The target is a plasmid stabilization system protein of the RelE/ParE family, from Bacillota. The site is a mostly helical surface where acidic side chains lie beside a hydrophobic patch.

Target sequence: MESKWGYQLTQKADADLDDIVGYIAVELANPKAAPDFVDKLQGAIEEARSFPESGSLVVNEFVPNTEIRKKLVGNYIMYYLPDFDEKMIFVLRIIYGRRNMDEILRQLNV

The starting binder is an antibody Fv: VH: QVQLVQSGAEVKKPGSSVKVSCKASGYEFKVHAIHWVRQAPGQGLEWMGIIALFGGRLYYNQRFKGRVTITADESTSTAYMELSSLRSEDTAVYYCARGLGWSSYIDYWGQGTLVTVSS VL: DIVMTQTPLSLSVTPGQPASISCRSSQSLLYDNGNTYLHWYLQKPGQSPQLLIYKASNRFSGVPDRFSGSGSGTDFTLKISRVEAEDVGVYYCMQSLEKPHTFGQGTKLEIK

This is the structural model for those sequences.
């Protein structure tokens, strides 16, 4: 097995995760779906740690860093940045996929 | 149904340690966080620390000067809080409580564990 | 540490009358994701605390609609439109924006 990279959630991504878990488990009253989401997120993170460029490249004229990648996590999108110097995956945001994509992408601050 | 069941009341001497257990049920233990909060008799709530199971992150309130140790065992869905070098002012009810995650609110509380420190 | 200050510390209310409890934080609890990390708890006599309001204004599941939360930045209010006997206890605000998380001193609500 190849050496996996480290990973870290940014403060914004931690807040996103807390909001998603709270929405599913508390507001939707679907506590079984919350662990399913967390398992899918962990799987996406593990894939990125093994294959840092496996996610689709985010192509956006308004994002100054074109190295940002994305992976689907159920109905959500995990935006991440591979750092080849540190061998780290930085999870930047976790956003519901039906939100205003152009606005959300313009607000990604790497 | 989310439940947090804590170990029973304890009477301790100054200078000793206490370890309170908190068994979680009714939800996936690994998804959420466990906070520890205490309440001295007739006093308000004091936050002691958190363990967030996703990512294994820990934070201790510095007011306890390194006397607090928080652990969790995922295989038994049980969290633990150990307070060392006990003093009489540590007499309090100790609560475990579930949080959604690292930065979120507390939604469910255990029944509390009275720890009495007396000579 | 973020200091949370509640007023009043004690409140005596005739059943059926409104009640209002204030909580002030030493710094803004609004995070740049749009969330406000201020929460309200009730500790009924002899019981553990229970969540009433999360993120300033959201009622937790099972909480009666006579409870409402409002406020922004540093100033927050919990309102009870018509106090009932079961509302007796100590109310706490809590911030979860920064660690250590901190509580207000508590507001004891009694029936007159």
């Amino acid at each position: 097995m190849e050496s996996k990279w480290g990973y870290q959630l940014t403060q914004k991504a931690d807040a996103d995760l807390d909001d998603i878990v709270g929405y599913i488990a508390v507001e939707l009253a679907n506590p079984k779906a919350a662990p399913d989401f967390v398992d899918k997120l962990q799987g996406a993170i593990e894939e990125a740690r093994s294959f840092p460029e496996s996610g689709s490249l985010v192509v956006n004229e308004f994002v100054p860093n074109t190295e940002i990648r994305k992976k689907l996590v159920g109905n959500y999108i995990m935006y991440y940045l591979p750092d080849f110097d540190e061998k780290m995956i930085f999870v930047l945001r976790i956003i519901y996929g039906r939100r205003n994509m152009d606005e959300i992408l313009r607000q990604l601050n790497v | 149904q989310v439940q947090l069941v804590q170990s029973g009341a304890e009477v301790k001497k100054p200078g000793s340690s206490v370890k309170v257990s908190c068994k979680a049920s009714g939800y996936e233990f690994k998804v959420h966080a466990i906070h520890w909060v205490r309440q001295a008799p007739g006093q308000g709530l004091e936050w002691m620390g958190i363990i967030a199971l996703f990512g294994g992150r820990l934070y201790y309130n510095q007011r306890f000067k390194g006397r607090v140790t928080i652990t969790a065992d995922e295989s038994t869905s049980t969290a633990y809080m150990e307070l060392s070098s006990l003093r009489s002012e540590d007499t309090a009810v100790y609560y475990c409580a579930r949080g959604l995650g690292w930065s979120s609110y507390i939604d469910y509380w255990g029944q509390g564990t009275l720890v009495t420190v007396s000579s | 540490d973020i200091v949370m200050t509640q007023t009043p510390l004690s409140l005596s209310v005739t059943p059926g009358q409104p009640a209002s409890i204030s909580c002030r934080s030493s710094q803004s609890l609004l995070y740049d994701n749009g969330n406000t990390y201020l929460h309200w708890y009730l500790q009924k006599p002899g019981q553990s605390p229970q969540l009433l309001i999360y993120k300033a204004s959201n009622r937790f599941s099972g909480v009666p609609d006579r409870f409402s939360g409002s406020g922004s930045g540093t100033d927050f209010t919990l309102k009870i439109s018509r106090v009932e006997a079961e509302d007796v206890g100590v109310y706490y605000c809590m911030q979860s924006l920064e660690k250590p998380h901190t509580f207000g001193q508590g507001t004891k609500l009694e029936i007159k």

All structures here are computed rather than measured, and every verdict on binding is a prediction drawn from a modelled interface. Binder residues are marked heavy or light, and numbering runs sequentially along each chain instead of following an antibody scheme.

At the start, heavy Val31 and heavy Phe54 cover the hydrophobic patch. Heavy Lys30, heavy Arg57 and light Lys55 form salt bridges with target Asp39, Asp14 and Asp19, respectively, while the heavy CDR3 loop lies against target Asp18. Each round makes one or more swaps in the incumbent, the best design so far.

What does heavy L100R, in CDR3, do in the first round?

Prediction: Computed binding goes down sharply. Heavy Leu100 rests against target Gly22, and with arginine in its place the antibody has no reliable placement on the target. Glycine leaves the helix surface exposed, which probably suits a compact, nonpolar neighbour better than a long, charged one. The starting design stays.

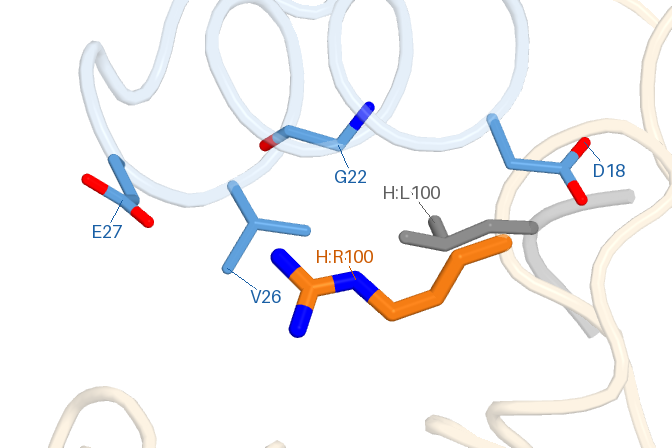
Heavy L100R laid onto the earlier pose, with the old side chain gray, the new one orange, and target Asp18, Gly22, Val26 and Glu27 blue. Here and below, any dashes link polar atoms that lie close in one sampled model; the description keeps to bonds found in a majority of the models.

How does light H101Q, in the light chain's CDR3, fare?

Prediction: Computed binding goes up, and this design becomes the incumbent. Neither the histidine nor the glutamine keeps a steady hold on the target, and heavy Leu100 loses its packing against target Gly22. The contacts do not explain the gain, though an indirect effect on loop shape is possible.

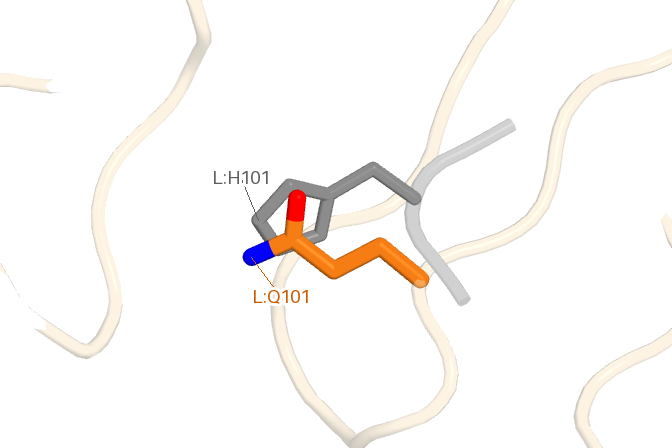
Light H101Q, with no target residue near enough to draw.

What happens when heavy L100E, heavy S104L and light N33W come together?

Prediction: The trio is predicted to impair binding severely, and it is dropped. In the incumbent, heavy Ser104 lies against target Asp18 and makes a backbone hydrogen bond to it. Heavy Leu100 only grazes that helix, as light Asn33 does at target Ala15. The variant has no dependable bound structure. Glutamate may be repelled by Asp18, or the bulkier leucine and tryptophan may crowd the helix.

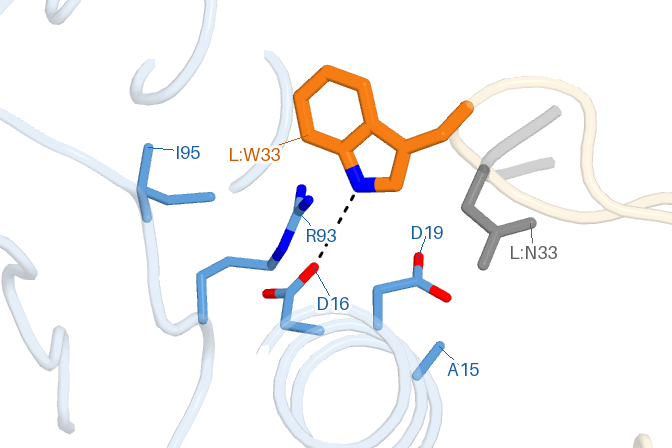
Light N33W among target Ala15, Asp16, Asp19, Arg93 and Ile95.

What about heavy E28D, heavy W102L and heavy S104R?

Prediction: Computed binding goes far down, so the incumbent holds. Before the swaps, heavy Glu28 leans on target Pro35, heavy Trp102 covers target Asp14, and both heavy Trp102 and heavy Ser104 make backbone hydrogen bonds to target Asp18. Afterwards the docking is too uncertain to read. Reshaping the CDR3 tip could disturb those bonds, but no single swap can be blamed.

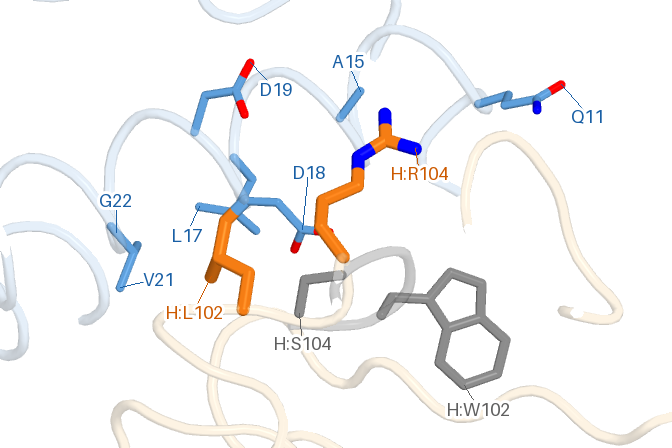
Heavy S104R and W102L beside target residues including Gln11, Ala15, Asp18 and Val21.

Where does a round of heavy S103A, light Y31F and light Y37H lead?

Prediction: Computed binding is essentially unchanged, and the swaps are not kept. Heavy Ala103 preserves the backbone hydrogen bond to target Asp18, which needs no serine hydroxyl. Light Phe31 keeps the tyrosine's contacts with target Gln11 and Lys12 and adds Ala15, while light His37 gives up a faint touch on that alanine. Elsewhere, heavy Leu100 settles onto target Gly22 and light Asp32 onto target Lys12. These changes may be minor, or they may cancel.

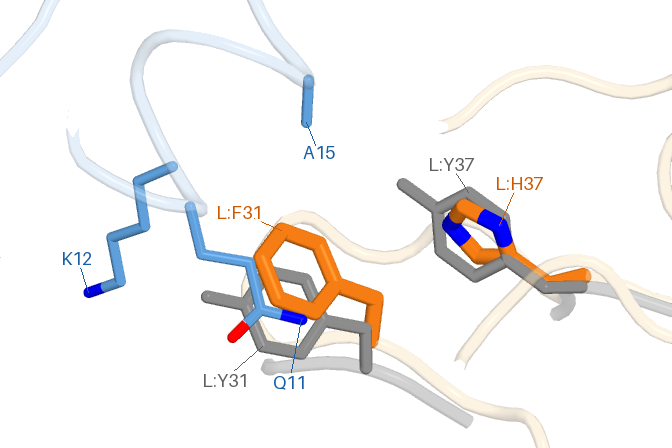
Light Y31F and Y37H with target Gln11, Lys12 and Ala15.

What follows from heavy L100G, heavy W102L and light Y31H?

Prediction: These swaps are predicted to impair binding greatly and are set aside. They replace the tryptophan on target Asp14, the tyrosine on target Gln11 and Lys12, and the leucine near target Gly22. No convincing complex emerges. Each new side chain is smaller, so lost packing is a plausible cause, and glycine may also loosen the loop.

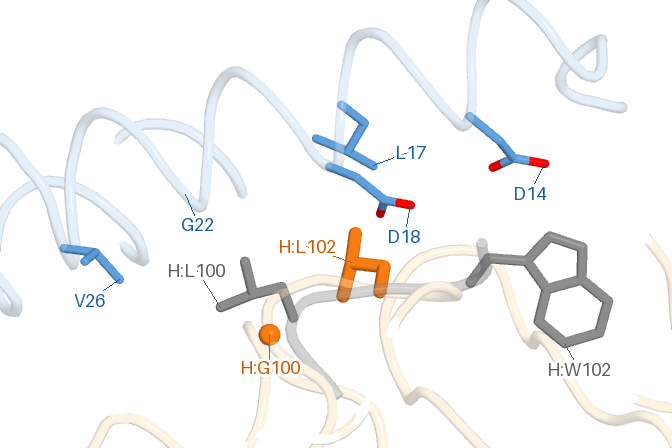
Heavy W102L and L100G laid onto the earlier pose, near target Asp14, Leu17, Asp18, Gly22 and Val26.

How does the pair heavy F54H and light D32K compare?

Prediction: Computed binding drops steeply, leaving the incumbent in place. Heavy Phe54, in CDR2, nestles among target Leu17, Val38, Leu41, Gln42 and Ile45, and light Asp32 forms a salt bridge with target Lys12. The variant's position is unresolved, but chemistry makes both swaps suspect. Histidine brings polarity to a greasy pocket, and lysine turns an attractive charge pair into a repulsive one.

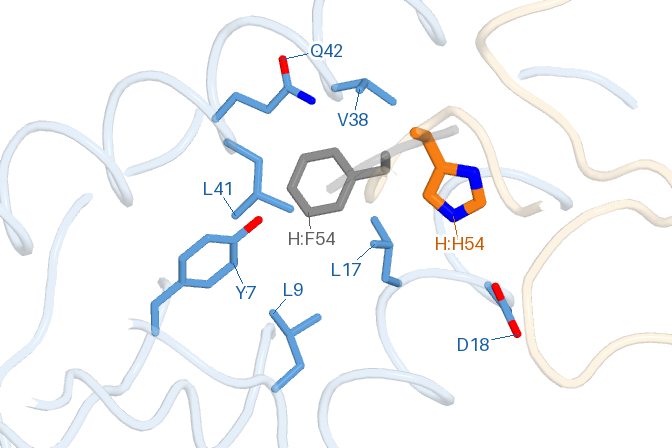
Heavy F54H among target residues including Leu17, Val38, Leu41 and Gln42.

What do heavy E28D and light Y31F, both in CDR1 loops, do as a pair?

Prediction: They are predicted to improve binding, and both enter the incumbent. Heavy Asp28 meets target Pro35 as the longer glutamate does. Light Phe31 again adds target Ala15 to its contacts with Gln11 and Lys12, and heavy Leu100 regains target Gly22. A ring without a hydroxyl may sit more comfortably by alanine's methyl group, although this round cannot divide the credit between the swaps.

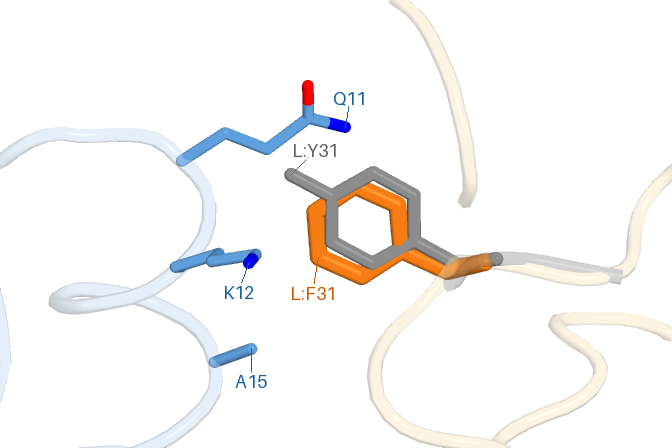
Light Y31F next to target Gln11, Lys12 and Ala15.

What is the effect of heavy F54T, heavy G55P and heavy S104R?

Prediction: Computed binding goes down by a wide margin, and none is carried forward. Heavy Thr54 retains target Val38 and Gln42 but loses the phenylalanine's reach to Leu9, Leu17, Leu41 and Ile45. Heavy Val31 also lets go of target Val21.

There are new contacts as well. Heavy Pro55 lies on target Tyr7, Leu9 and Ile45, where glycine only brushes Tyr7. Heavy Arg104 adds a salt bridge with target Asp18 and a hydrogen bond to the backbone of Gln11. One reading is that such additions cannot repay a poorly filled hydrophobic pocket.

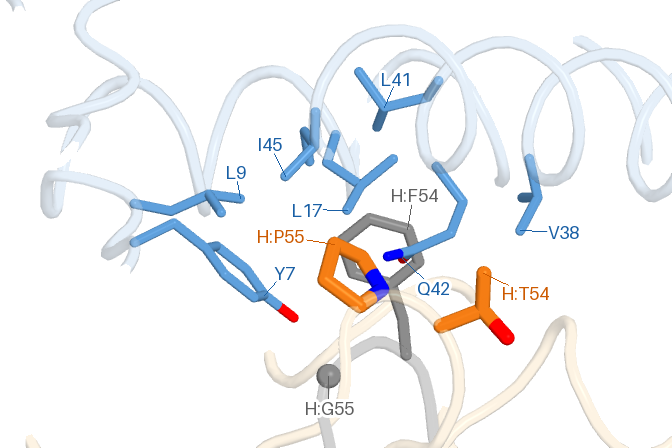
Heavy F54T and G55P with target Tyr7, Leu9, Leu17, Val38, Leu41, Gln42 and Ile45.

What does light Y37V, in CDR1, do alone?

Prediction: The swap is predicted to impair binding, so tyrosine stays. Light Tyr37 just skims target Ala15, and valine makes no lasting contact. That loss is a thin explanation, since histidine also loses the contact in an earlier round with no net change. Perhaps a ring here supports neighbouring loops in a way that valine cannot.

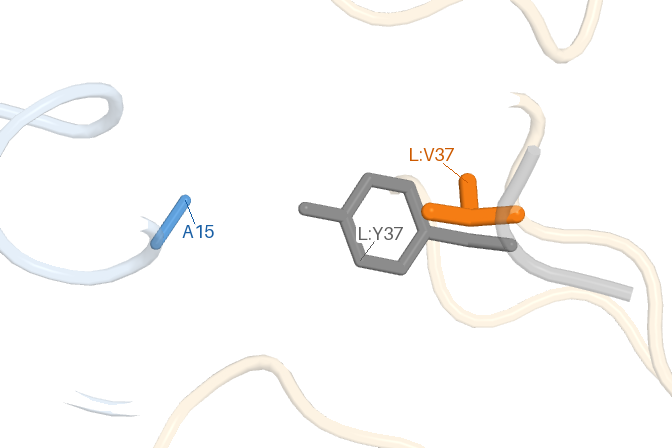
Light Y37V near target Ala15.

How does the design respond to heavy H32Y, heavy A52Y and light N35H?

Prediction: Computed binding goes up, giving a new incumbent with all three. Heavy Tyr32 trades the histidine's slight contact with target Val21 for one with Ala25. Heavy Tyr52 just reaches target Leu17, whereas alanine has no steady partner. Light His35 keeps the asparagine's hydrogen bond to target Asp19, and heavy Leu100 now presses on target Val21 too. The larger side chains may snug up the interface, but their separate contributions are unknown.

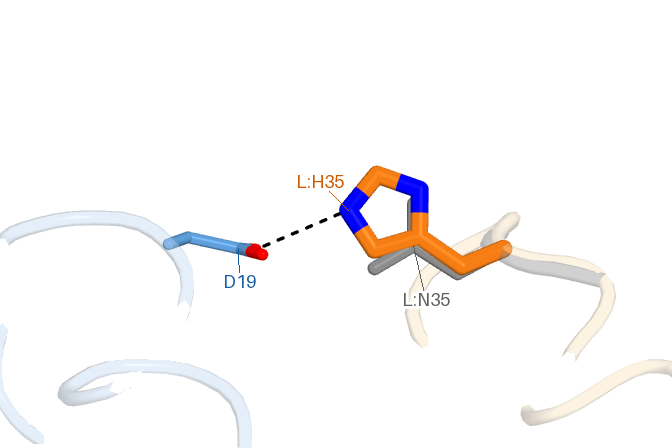
Light N35H beside target Asp19.

What comes of heavy F54Y, light F31Y and light D32Q?

Prediction: Computed binding falls a long way, and the incumbent stands. Heavy Phe54 occupies the hydrophobic pocket, while light Phe31 and light Asp32 both lie against target Lys12. The variant yields no trustworthy arrangement. Earlier incumbents accommodate light Tyr31, so suspicion leans toward burying a hydroxyl in the pocket or removing the negative charge beside Lys12.

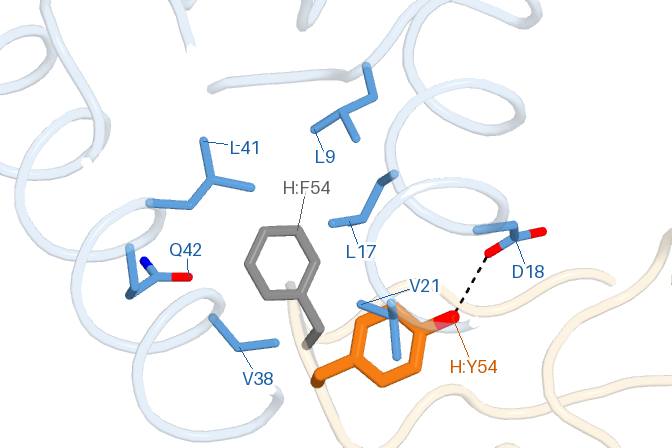
Heavy F54Y among target residues including Leu9, Leu17, Val38 and Leu41.

And a round of heavy V31W, heavy F54L and heavy L100F?

Prediction: The combination is predicted to impair binding heavily and is discarded. Heavy Val31 fits against target Val21, Ala34 and Pro35, heavy Leu100 against Val21 and Gly22, and heavy Phe54 in the adjoining pocket. Where their replacements would sit is unclear. All remain hydrophobic, which suggests that this surface selects for size and shape as well as greasiness.

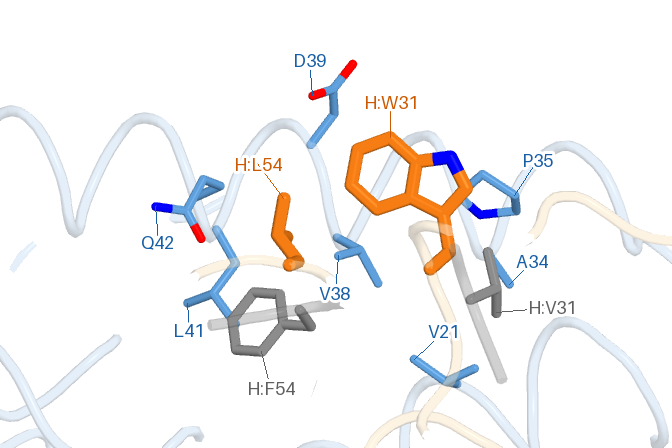
Heavy F54L and V31W with target residues including Val21, Ala34, Pro35, Val38 and Leu41.

What happens with heavy L100F, heavy W102R and light H35Y?

Prediction: Computed binding goes down drastically, and the incumbent is unchanged. The outgoing residues supply packing on target Val21, Gly22 and Asp14, plus hydrogen bonds to Asp18 and Asp19. The variant cannot be placed with any assurance. Arginine might seem a natural partner for this acidic helix, but any attraction may be outweighed by losing the tryptophan's broad face or by crowding from the new rings.

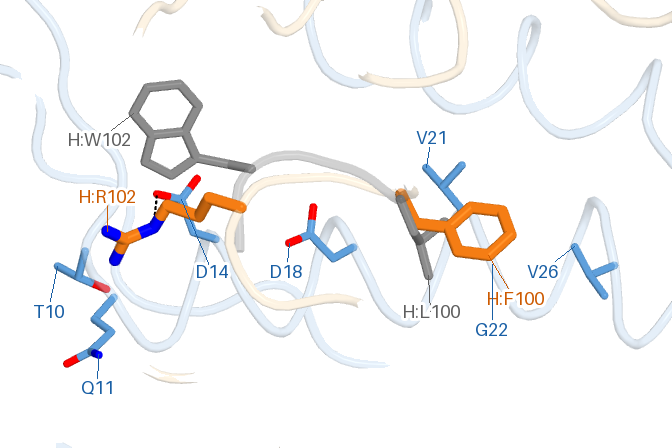
Heavy L100F and W102R near target residues including Asp14, Asp18, Val21 and Gly22.

What does light H35L, in CDR1, do by itself?

Prediction: It is predicted to impair binding severely, so histidine is retained. Leucine cannot make the side-chain hydrogen bond to target Asp19 and hardly reaches that residue. Heavy Val31 also loses target Ala34, and the backbone hydrogen bonds from heavy Ser104 to target Asp18 and from light Leu97 to target Gln11 disappear. A polar link to Asp19, which both asparagine and histidine provide, appears to help align the wider interface.

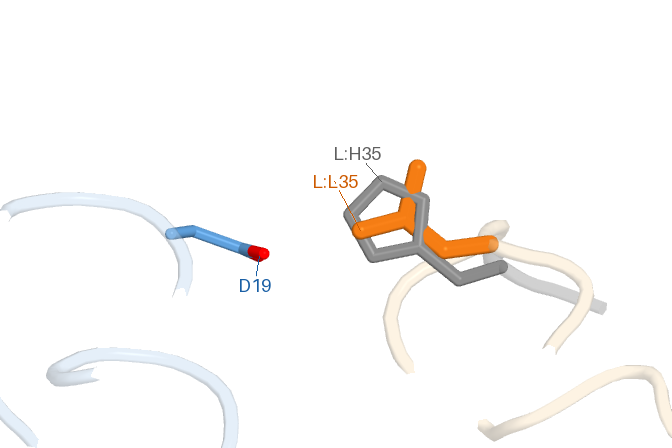
Light H35L beside target Asp19.

The best design overall carries heavy E28D, H32Y and A52Y with light Y31F, N35H and H101Q. Its computed binding is far better than the starting design's, and its modelled interface is moderately confident.

Final sequence: VH: QVQLVQSGAEVKKPGSSVKVSCKASGYDFKVYAIHWVRQAPGQGLEWMGIIYLFGGRLYYNQRFKGRVTITADESTSTAYMELSSLRSEDTAVYYCARGLGWSSYIDYWGQGTLVTVSS VL: DIVMTQTPLSLSVTPGQPASISCRSSQSLLFDNGHTYLHWYLQKPGQSPQLLIYKASNRFSGVPDRFSGSGSGTDFTLKISRVEAEDVGVYYCMQSLEKPQTFGQGTKLEIK

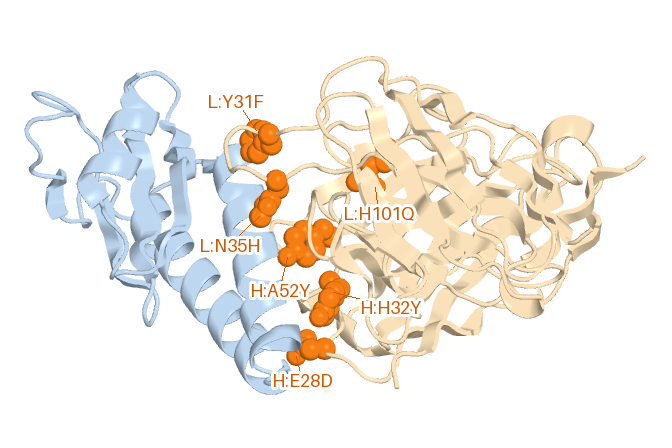
The whole final complex, with the target pale blue, the binder pale orange and side chains that differ from the start as orange spheres.

So what does this target want? On the hydrophobic patch, the predictions favor phenylalanine at heavy 54, set among target Leu9, Leu17, Val38 and Leu41, with moderately sized aliphatic residues, heavy Val31 and Leu100, around target Val21. Along the acidic helix, they favor heavy Trp102 over target Asp14, small residues at heavy 103 and 104 making backbone hydrogen bonds to Asp18, and a compact hydrogen-bonding side chain at light 35 for Asp19. The preferred design also has light Phe31 on target Gln11 and Lys12, light Asp32 beside that lysine, a ring at light 37 and glutamine at light 101. Heavy Lys30, heavy Arg57 and light Lys55 keep their salt bridges, though no round tests them.

The clearest things to avoid, each tested alone, are arginine at heavy 100, leucine at light 35 and, less severely, valine at light 37. Replacing heavy Phe54, Trp102 or Ser104 also accompanies large predicted losses, always alongside other swaps. Overall, the predictions favor preserving these central residues and adjusting the positions around them.